Designing a minibinder for a Faecalibaculum rodentium NAD-binding protein

The target is an NAD-binding protein from Faecalibaculum rodentium, or possibly one domain of it, with this sequence: MKQQILIAGGRTKVKSLALSLAQKGCTITILNKNPDDCQYLAESTPCKVICADATKPYVLEDLSSSLFDSIITLCPRDADNLMICRLAKAVFPGVRTISLVSDLSKKRCSPAWEQTGSSVRLL

The site consists of target strands and the helices and loops around them. It is met by a 93-residue minibinder that starts as: MNFFSSVFFAAILLAYEIAKKSGDDPGVYLREDDDNMSAKVEFKGNNVYFYYEGKSEKKEVEFTIEEFEKLLKETGLSPDEFFNKLLKKIEKQ

At the outset, the binder's first strand pairs with the target strand running from Arg96 to Val101, while its first helix covers hydrophobic side chains nearby. All structures and binding changes here are computed predictions, not observations. Target residues are identified as such; all others, including every swap, belong to the binder.

1. Does Asp25→Val/Phe43→Leu reduce the binder's predicted affinity for the target? Yes, sharply. Asp25 lies in a loop against target Leu104, while Phe43, in the second strand, has no stable target contact. The mutant cannot be placed reliably on the target, so neither swap can be singled out. The starting design remains the running best.

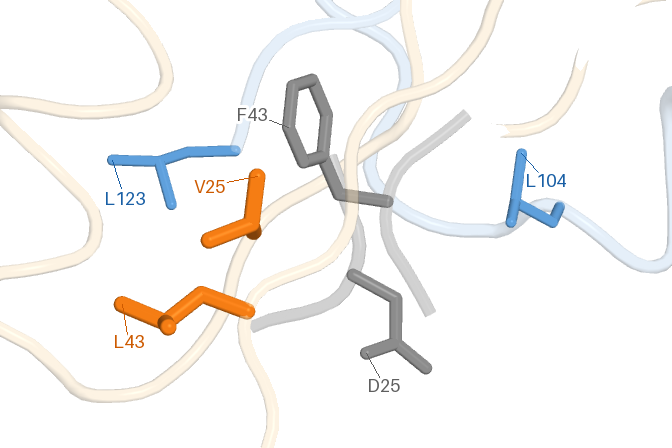
Asp25→Val/Phe43→Leu with target Leu104 and Leu123; old side chains are gray, new ones orange and target residues blue. Only one of the repeated predictions is pictured each time, with dashes for its possible hydrogen bonds; the text follows the consensus of the predictions, so the two can differ.

2. Is the Val7→Pro/Tyr49→Trp mutant predicted to be a stronger or weaker binder than the running best? Much stronger, and it becomes the running best. In the first helix, Val7 rests on target Ile72 and Ile98; in a shifted pose, Pro7 meets target Gln3, Ile5 and Leu21, and Phe8 takes over target Ile98. Position 49 has no lasting contact before or after. Proline's compact ring may suit this largely hydrophobic patch, though the swaps are not tested separately.

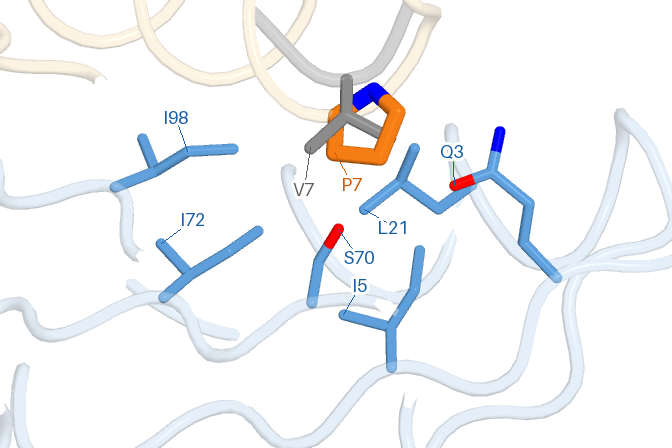
Val7→Pro with target Gln3, Ile5, Leu21, Ile72 and Ile98.

3. Which direction does predicted binding move with Val41→Leu/Ile65→Leu? Nowhere; it stays about flat, and the swaps are dropped. Neither position, in the second strand and second helix respectively, engages the target before or after, which probably explains why these conservative changes matter little.

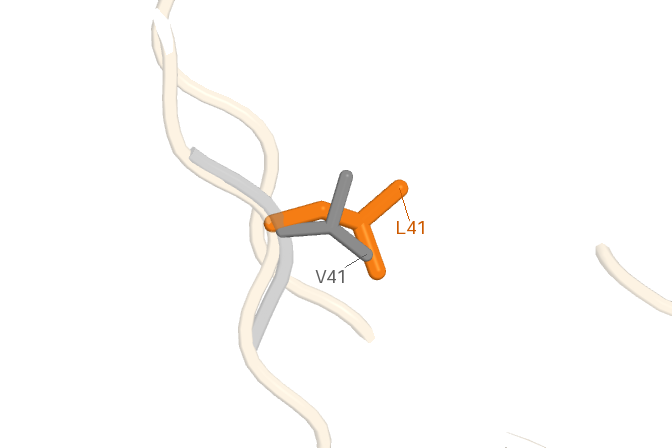
Val41→Leu, with no target residue near enough to draw.

4. What is the predicted binding outcome of Phe3→Leu/Pro7→Val? Impaired binding. Loop residue Phe3 only grazes target Arg96, and Leu3 finds no steady partner. Val7 keeps target Ile5 but exchanges target Gln3 and Leu21 for target Ile72 and Ile98, while Phe8 loses its hold on the latter. This supports a preference for proline, although Leu3 may share the blame.

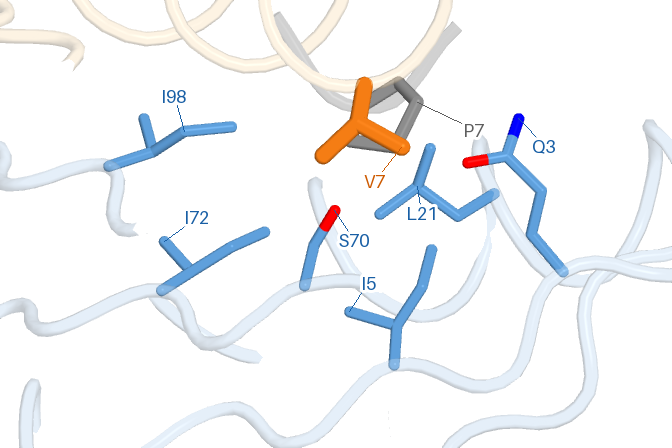
Pro7→Val with target Gln3, Ile5, Leu21, Ile72 and Ile98.

5. Does Pro7→Gln/Pro26→Gly reduce the computed affinity? Yes, greatly. The swaps remove the ring beside target Gln3, Ile5 and Leu21 and a loop proline that touches target Ser102. No dependable pose emerges to show what replaces those contacts. A polar glutamine may fit the patch poorly, and losing both prolines may loosen the backbone.

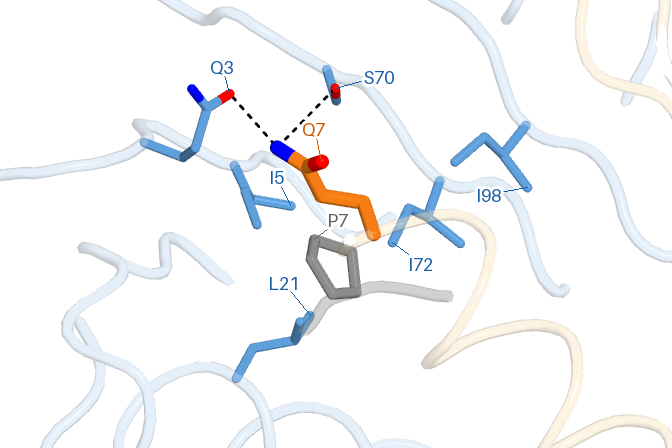
Pro7→Gln with target Gln3, Ile5, Leu21, Ile72 and Ile98.

6. Is Phe4→Asp/Glu62→Asp expected to bind more strongly or more weakly than the running best? More strongly, and both swaps are carried forward. Phe4, in the opening loop, has no steady partner by this stage, whereas Asp4 sits against target Gln3. Position 62, in the fourth strand, stays out of contact. A small polar residue plausibly suits this polar edge better than an unused aromatic ring, but its effect is not isolated.

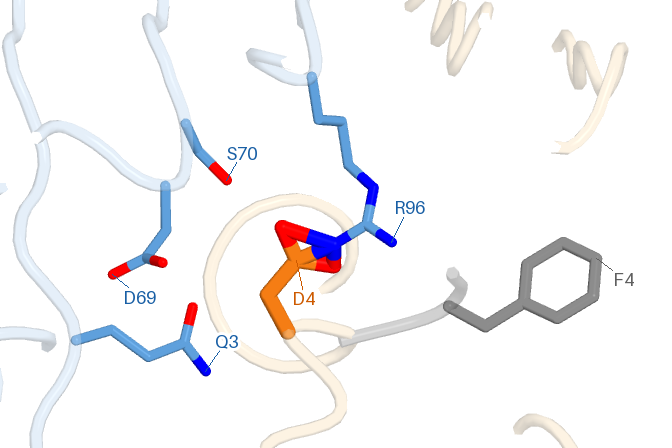
Phe4→Asp with target Gln3, Asp69, Ser70 and Arg96, the old binder overlaid on the new pose.

7. Which way does modelled binding move with Val28→Phe/Tyr29→Lys? Steeply downward. In the first strand, Val28 only skims the target, while Phe28 presses against target Leu74, Ile98, Ser99 and Leu100. Lys29 keeps the backbone hydrogen bond to target Ser99 but lacks tyrosine's contact with target Trp113. The pose shifts, and Ile18 leaves target Leu100. Crowding at 28 or the missing ring at 29 could outweigh the added packing.

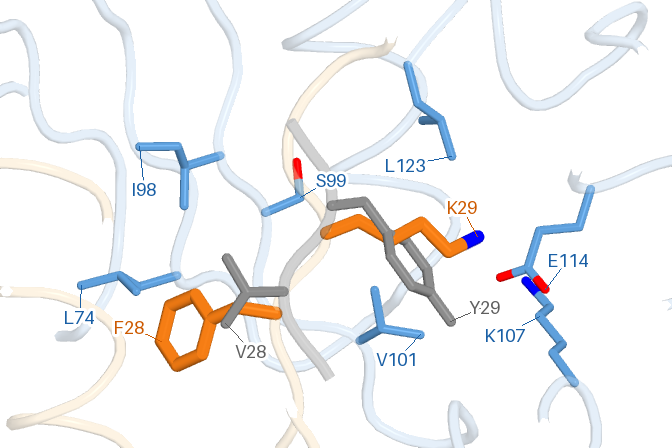
Val28→Phe/Tyr29→Lys with target residues including Leu74, Ile98, Ser99 and Val101.

8. How does predicted binding fare with Trp49→Leu/Tyr51→Leu? It is essentially unchanged, and the running best stands. In the third strand, Trp49 now touches target Arg121, which Leu49 does not, and position 51 has no steady contact either way. Those rings seem dispensable, though gains elsewhere, such as Val28 against target Leu100, may compensate.

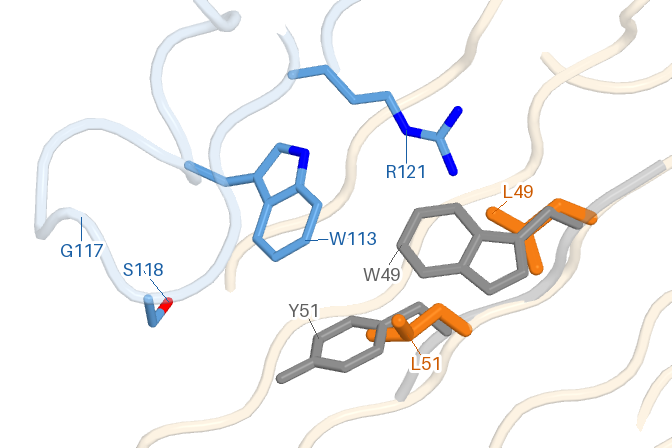
Trp49→Leu/Tyr51→Leu with target Trp113, Gly117, Ser118 and Arg121.

9. Does Asp25→Leu/Glu53→Met reduce the predicted affinity? Yes, it does. In the running best, Asp25 makes hydrogen bonds involving backbone atoms with target Asp103 and Leu104 and touches target Ser105, despite the nearby like charge. Leu25 merely brushes target Val101 and Ser102 as the pose moves. Position 53 stays off the interface, so the lost loop contacts are the likelier cause.

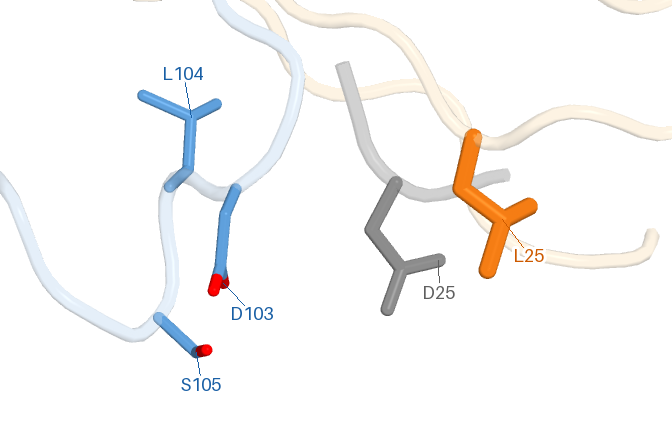
Asp25→Leu with target Asp103, Leu104 and Ser105.

10. Is Tyr29→Phe/Glu32→Arg modelled as a stronger or weaker binder than the running best? Far weaker. Glu32, in the first strand, forms a salt bridge with target Arg96, whereas Arg32 puts a positive charge beside it. The strand pairing also slips: position 29 bonds to target Val101 instead of target Ser99, which now pairs with Arg31. Charge repulsion, loss of the tyrosine hydroxyl or both may be responsible.

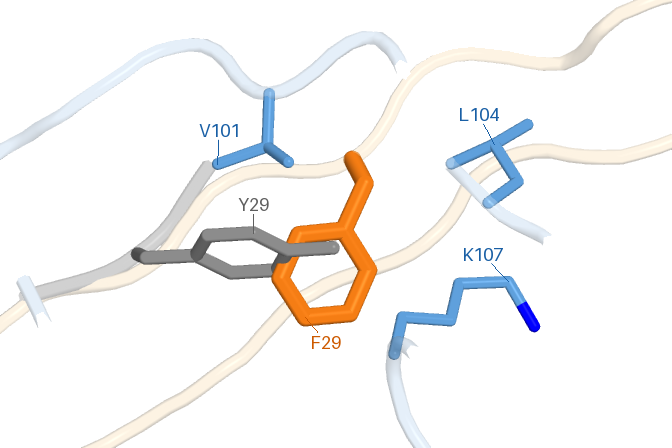
Tyr29→Phe with target Val101, Leu104 and Lys107, the old binder overlaid on the new pose.

11. Which direction does computed binding take with Gly27→Val/Val28→Ile? Downward. Val27 retains glycine's backbone bond to target Val101, and Ile28 sits more firmly on target Leu100 than valine does. However, the pose changes, and Asp24 and Asp25 lose contacts with target Asp103. Extra bulk at this end of the strand may displace the preceding loop.

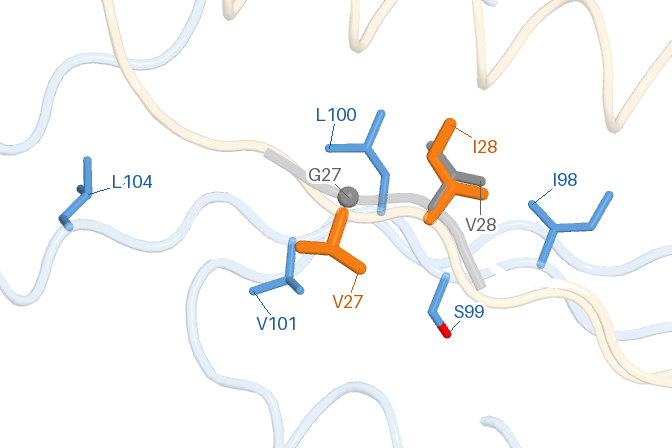
Gly27→Val/Val28→Ile with target Ile98, Ser99, Leu100, Val101 and Leu104.

12. What binding outcome is predicted for Leu14→Val/Tyr29→Leu? Severely impaired binding. In the first helix, Leu14 reaches target Leu100, but the shorter Val14 meets target Leu17 in an altered pose. Leu29 loses the backbone bond to target Ser99 and tyrosine's contacts with target Val101 and Trp113. Both helix and strand are disturbed, so either swap could be costly.

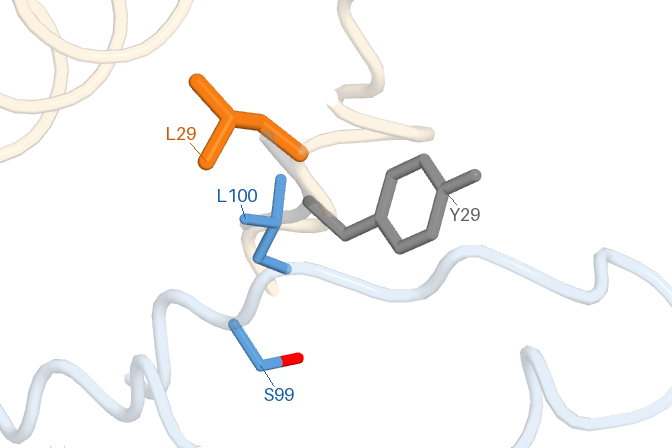
Tyr29→Leu with target Ser99 and Leu100, the old binder overlaid on the new pose.

13. Does Ile18→Val/Glu32→Thr reduce the expected affinity? No, it leaves it about as is, and neither swap is kept. Shortening helix residue 18 removes its contact with target Leu100. Thr32 lies against target Arg96 without glutamate's salt bridge. Neither lost interaction appears essential in this design.

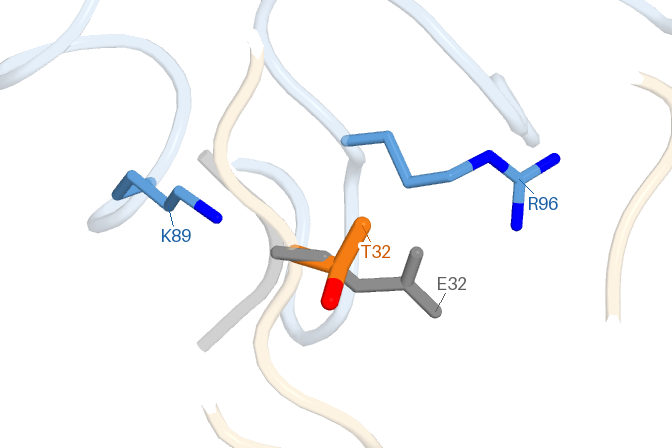
Glu32→Thr with target Lys89 and Arg96.

14. Is the Ile18→Val/Gly27→Lys mutant a stronger or weaker predicted binder than the running best? Weaker. Val18 again lets go of target Leu100. Lys27 preserves the backbone bond to target Val101, but the binder shifts and loses loop contacts with target Asp103. Since Val18 is tolerated in mutant 13, suspicion falls on Lys27, which fits the suggestion from mutant 11 that there is little room here.

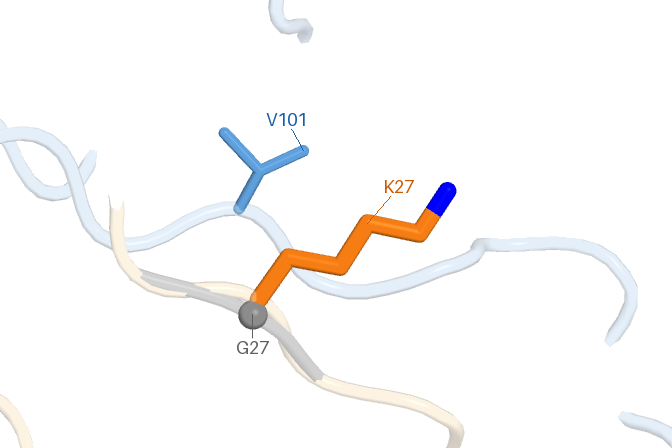
Gly27→Lys with target Val101, the old binder overlaid on the new pose.

15. Which way does predicted binding move with Arg31→Asp/Lys40→Leu? Upward, making this the running best. Asp31 keeps the first strand's backbone bond to target Thr97 and adds a salt bridge to target Lys89. In the second strand, Lys40 hardly reaches target Glu114, whereas Leu40 nestles against target Leu104 and Lys107. The pose shifts, giving up loop contacts with target Asp103 while Glu42 pairs with target Arg108. Better charge matching and hydrophobic packing may both contribute.

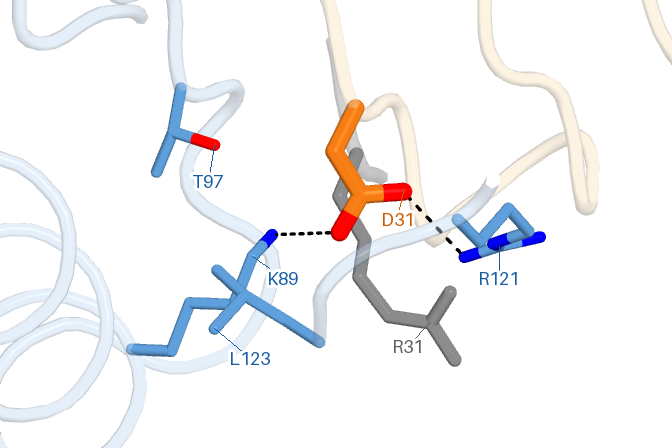
Arg31→Asp with target Lys89, Thr97, Arg121 and Leu123.

16. What is the modelled outcome of Leu14→Val/Asn36→Glu? Impaired binding. Leu14 now rests on target Leu74, and Val14 again meets target Leu17 instead. Position 36, in the second strand, has no steady contact in either form, yet Asp33 loses its salt bridge to target Lys89. As in mutant 12, valine may be too short or less comfortable in a helix, although an indirect effect of Glu36 is possible.

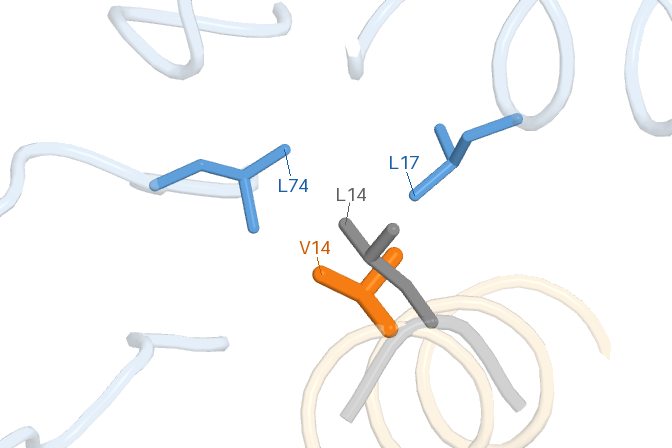
Leu14→Val with target Leu17 and Leu74.

17. Does Ala10→Glu/Lys44→Glu reduce the predicted affinity? No, it stays about the same, and the running best is retained. In the first helix, Glu10 keeps alanine's contacts with target Leu17 and Leu21, adding a hydrogen bond to target Ser20 and a salt bridge to target Lys24. Previously unengaged, position 44 pairs with target Lys107. The gains may be offset by the cost of taking water away from charges, or by the shifted pose, which separates Leu40 from target Leu104 and breaks Glu42's salt bridge to target Arg108.

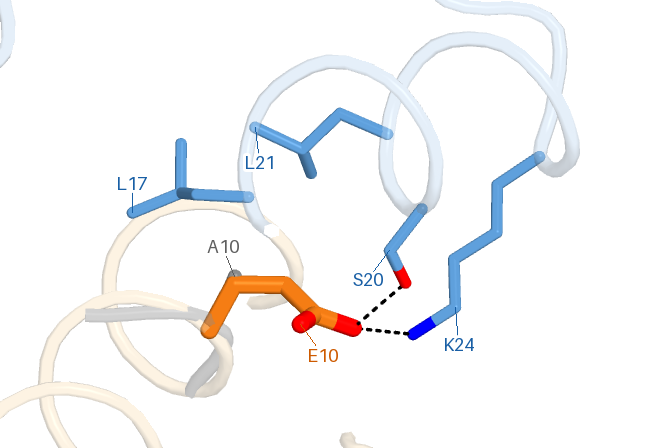
Ala10→Glu with target Leu17, Ser20, Leu21 and Lys24.

18. Is Glu32→Ile/Leu40→Ala computed to be a stronger or weaker binder than the running best? Much weaker. Ile32 touches target Arg96 and Ile98 but cannot form the salt bridge, and Ala40 loses target Leu104 and Lys107. The binder moves, shedding helix contacts at Pro7, Phe8 and Ala10. Because mutant 13 tolerates losing that salt bridge, the shortened side chain at 40 is a plausible cause, though isoleucine may bring its own penalty.

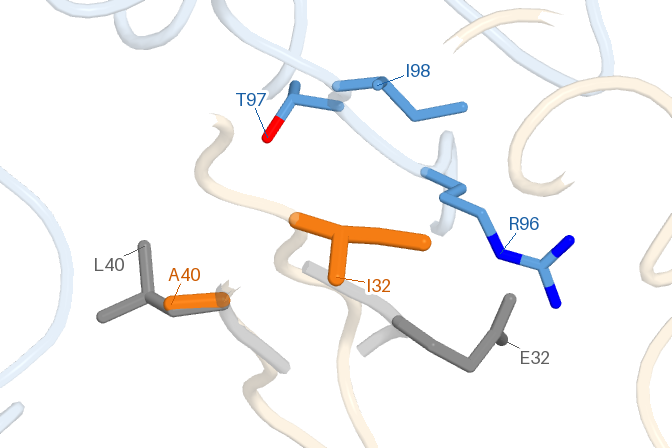
Glu32→Ile/Leu40→Ala with target Arg96, Thr97 and Ile98, the old binder overlaid on the new pose.

19. Which direction does expected binding move with Phe8→Tyr/Lys58→Arg? It stays roughly level, so the swaps are not adopted. Either ring at position 8 lies on target Ile98. In the fourth strand, position 58 trades a glancing contact with target Ser118 for one with target Ser119. Both swaps largely preserve the original chemistry, which probably accounts for the result.

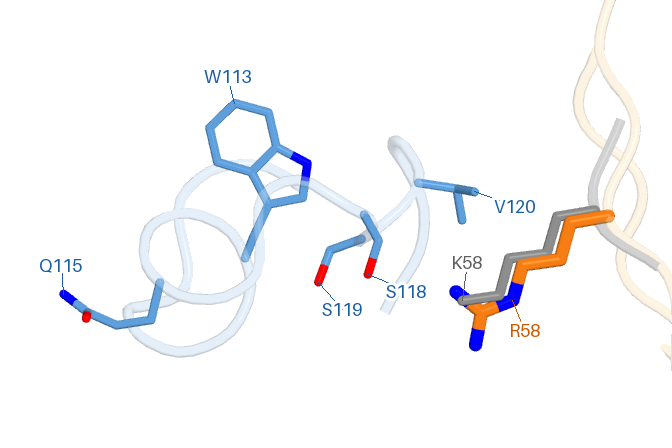
Lys58→Arg with target Trp113, Gln115, Ser118, Ser119 and Val120.

The best design overall is mutant 15, predicted to bind far better than the start and to do so through a confidently modelled interface. It carries Phe4→Asp/Val7→Pro/Arg31→Asp/Lys40→Leu/Tyr49→Trp/Glu62→Asp, giving this sequence: MNFDSSPFFAAILLAYEIAKKSGDDPGVYLDEDDDNMSALVEFKGNNVWFYYEGKSEKKEVDFTIEEFEKLLKETGLSPDEFFNKLLKKIEKQ

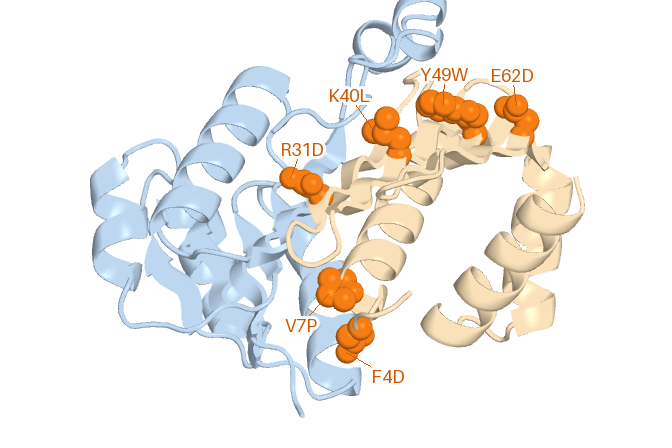
The final complex, with the target pale blue, the binder pale orange and side chains that differ from the start as orange spheres.

The predictions favor a binder strand whose Gly27, Tyr29 and Asp31 pair through the backbone with target Val101, Ser99 and Thr97. Beside it, a helix supplies nonpolar side chains: compact Pro7 against target Gln3, Ile5 and Ile72, an aromatic ring at 8 on target Ile98, and Leu14 on target Leu74. Leu40 extends the packing to target Leu104 and Lys107. Around this core they favor acidic residues, with Asp4 at target Gln3, Asp31 and Asp33 at target Lys89, and Glu42 at target Arg108. Glu32 meets target Arg96, though threonine appears tolerable there.

Because the swaps come in pairs, preferences at single positions remain inferences. With that caution, the predictions argue against replacing Pro7 or Tyr29, adding bulk at 27 and 28, shortening Leu14 or Leu40, making Asp25 hydrophobic, or placing a positive charge beside target Arg96.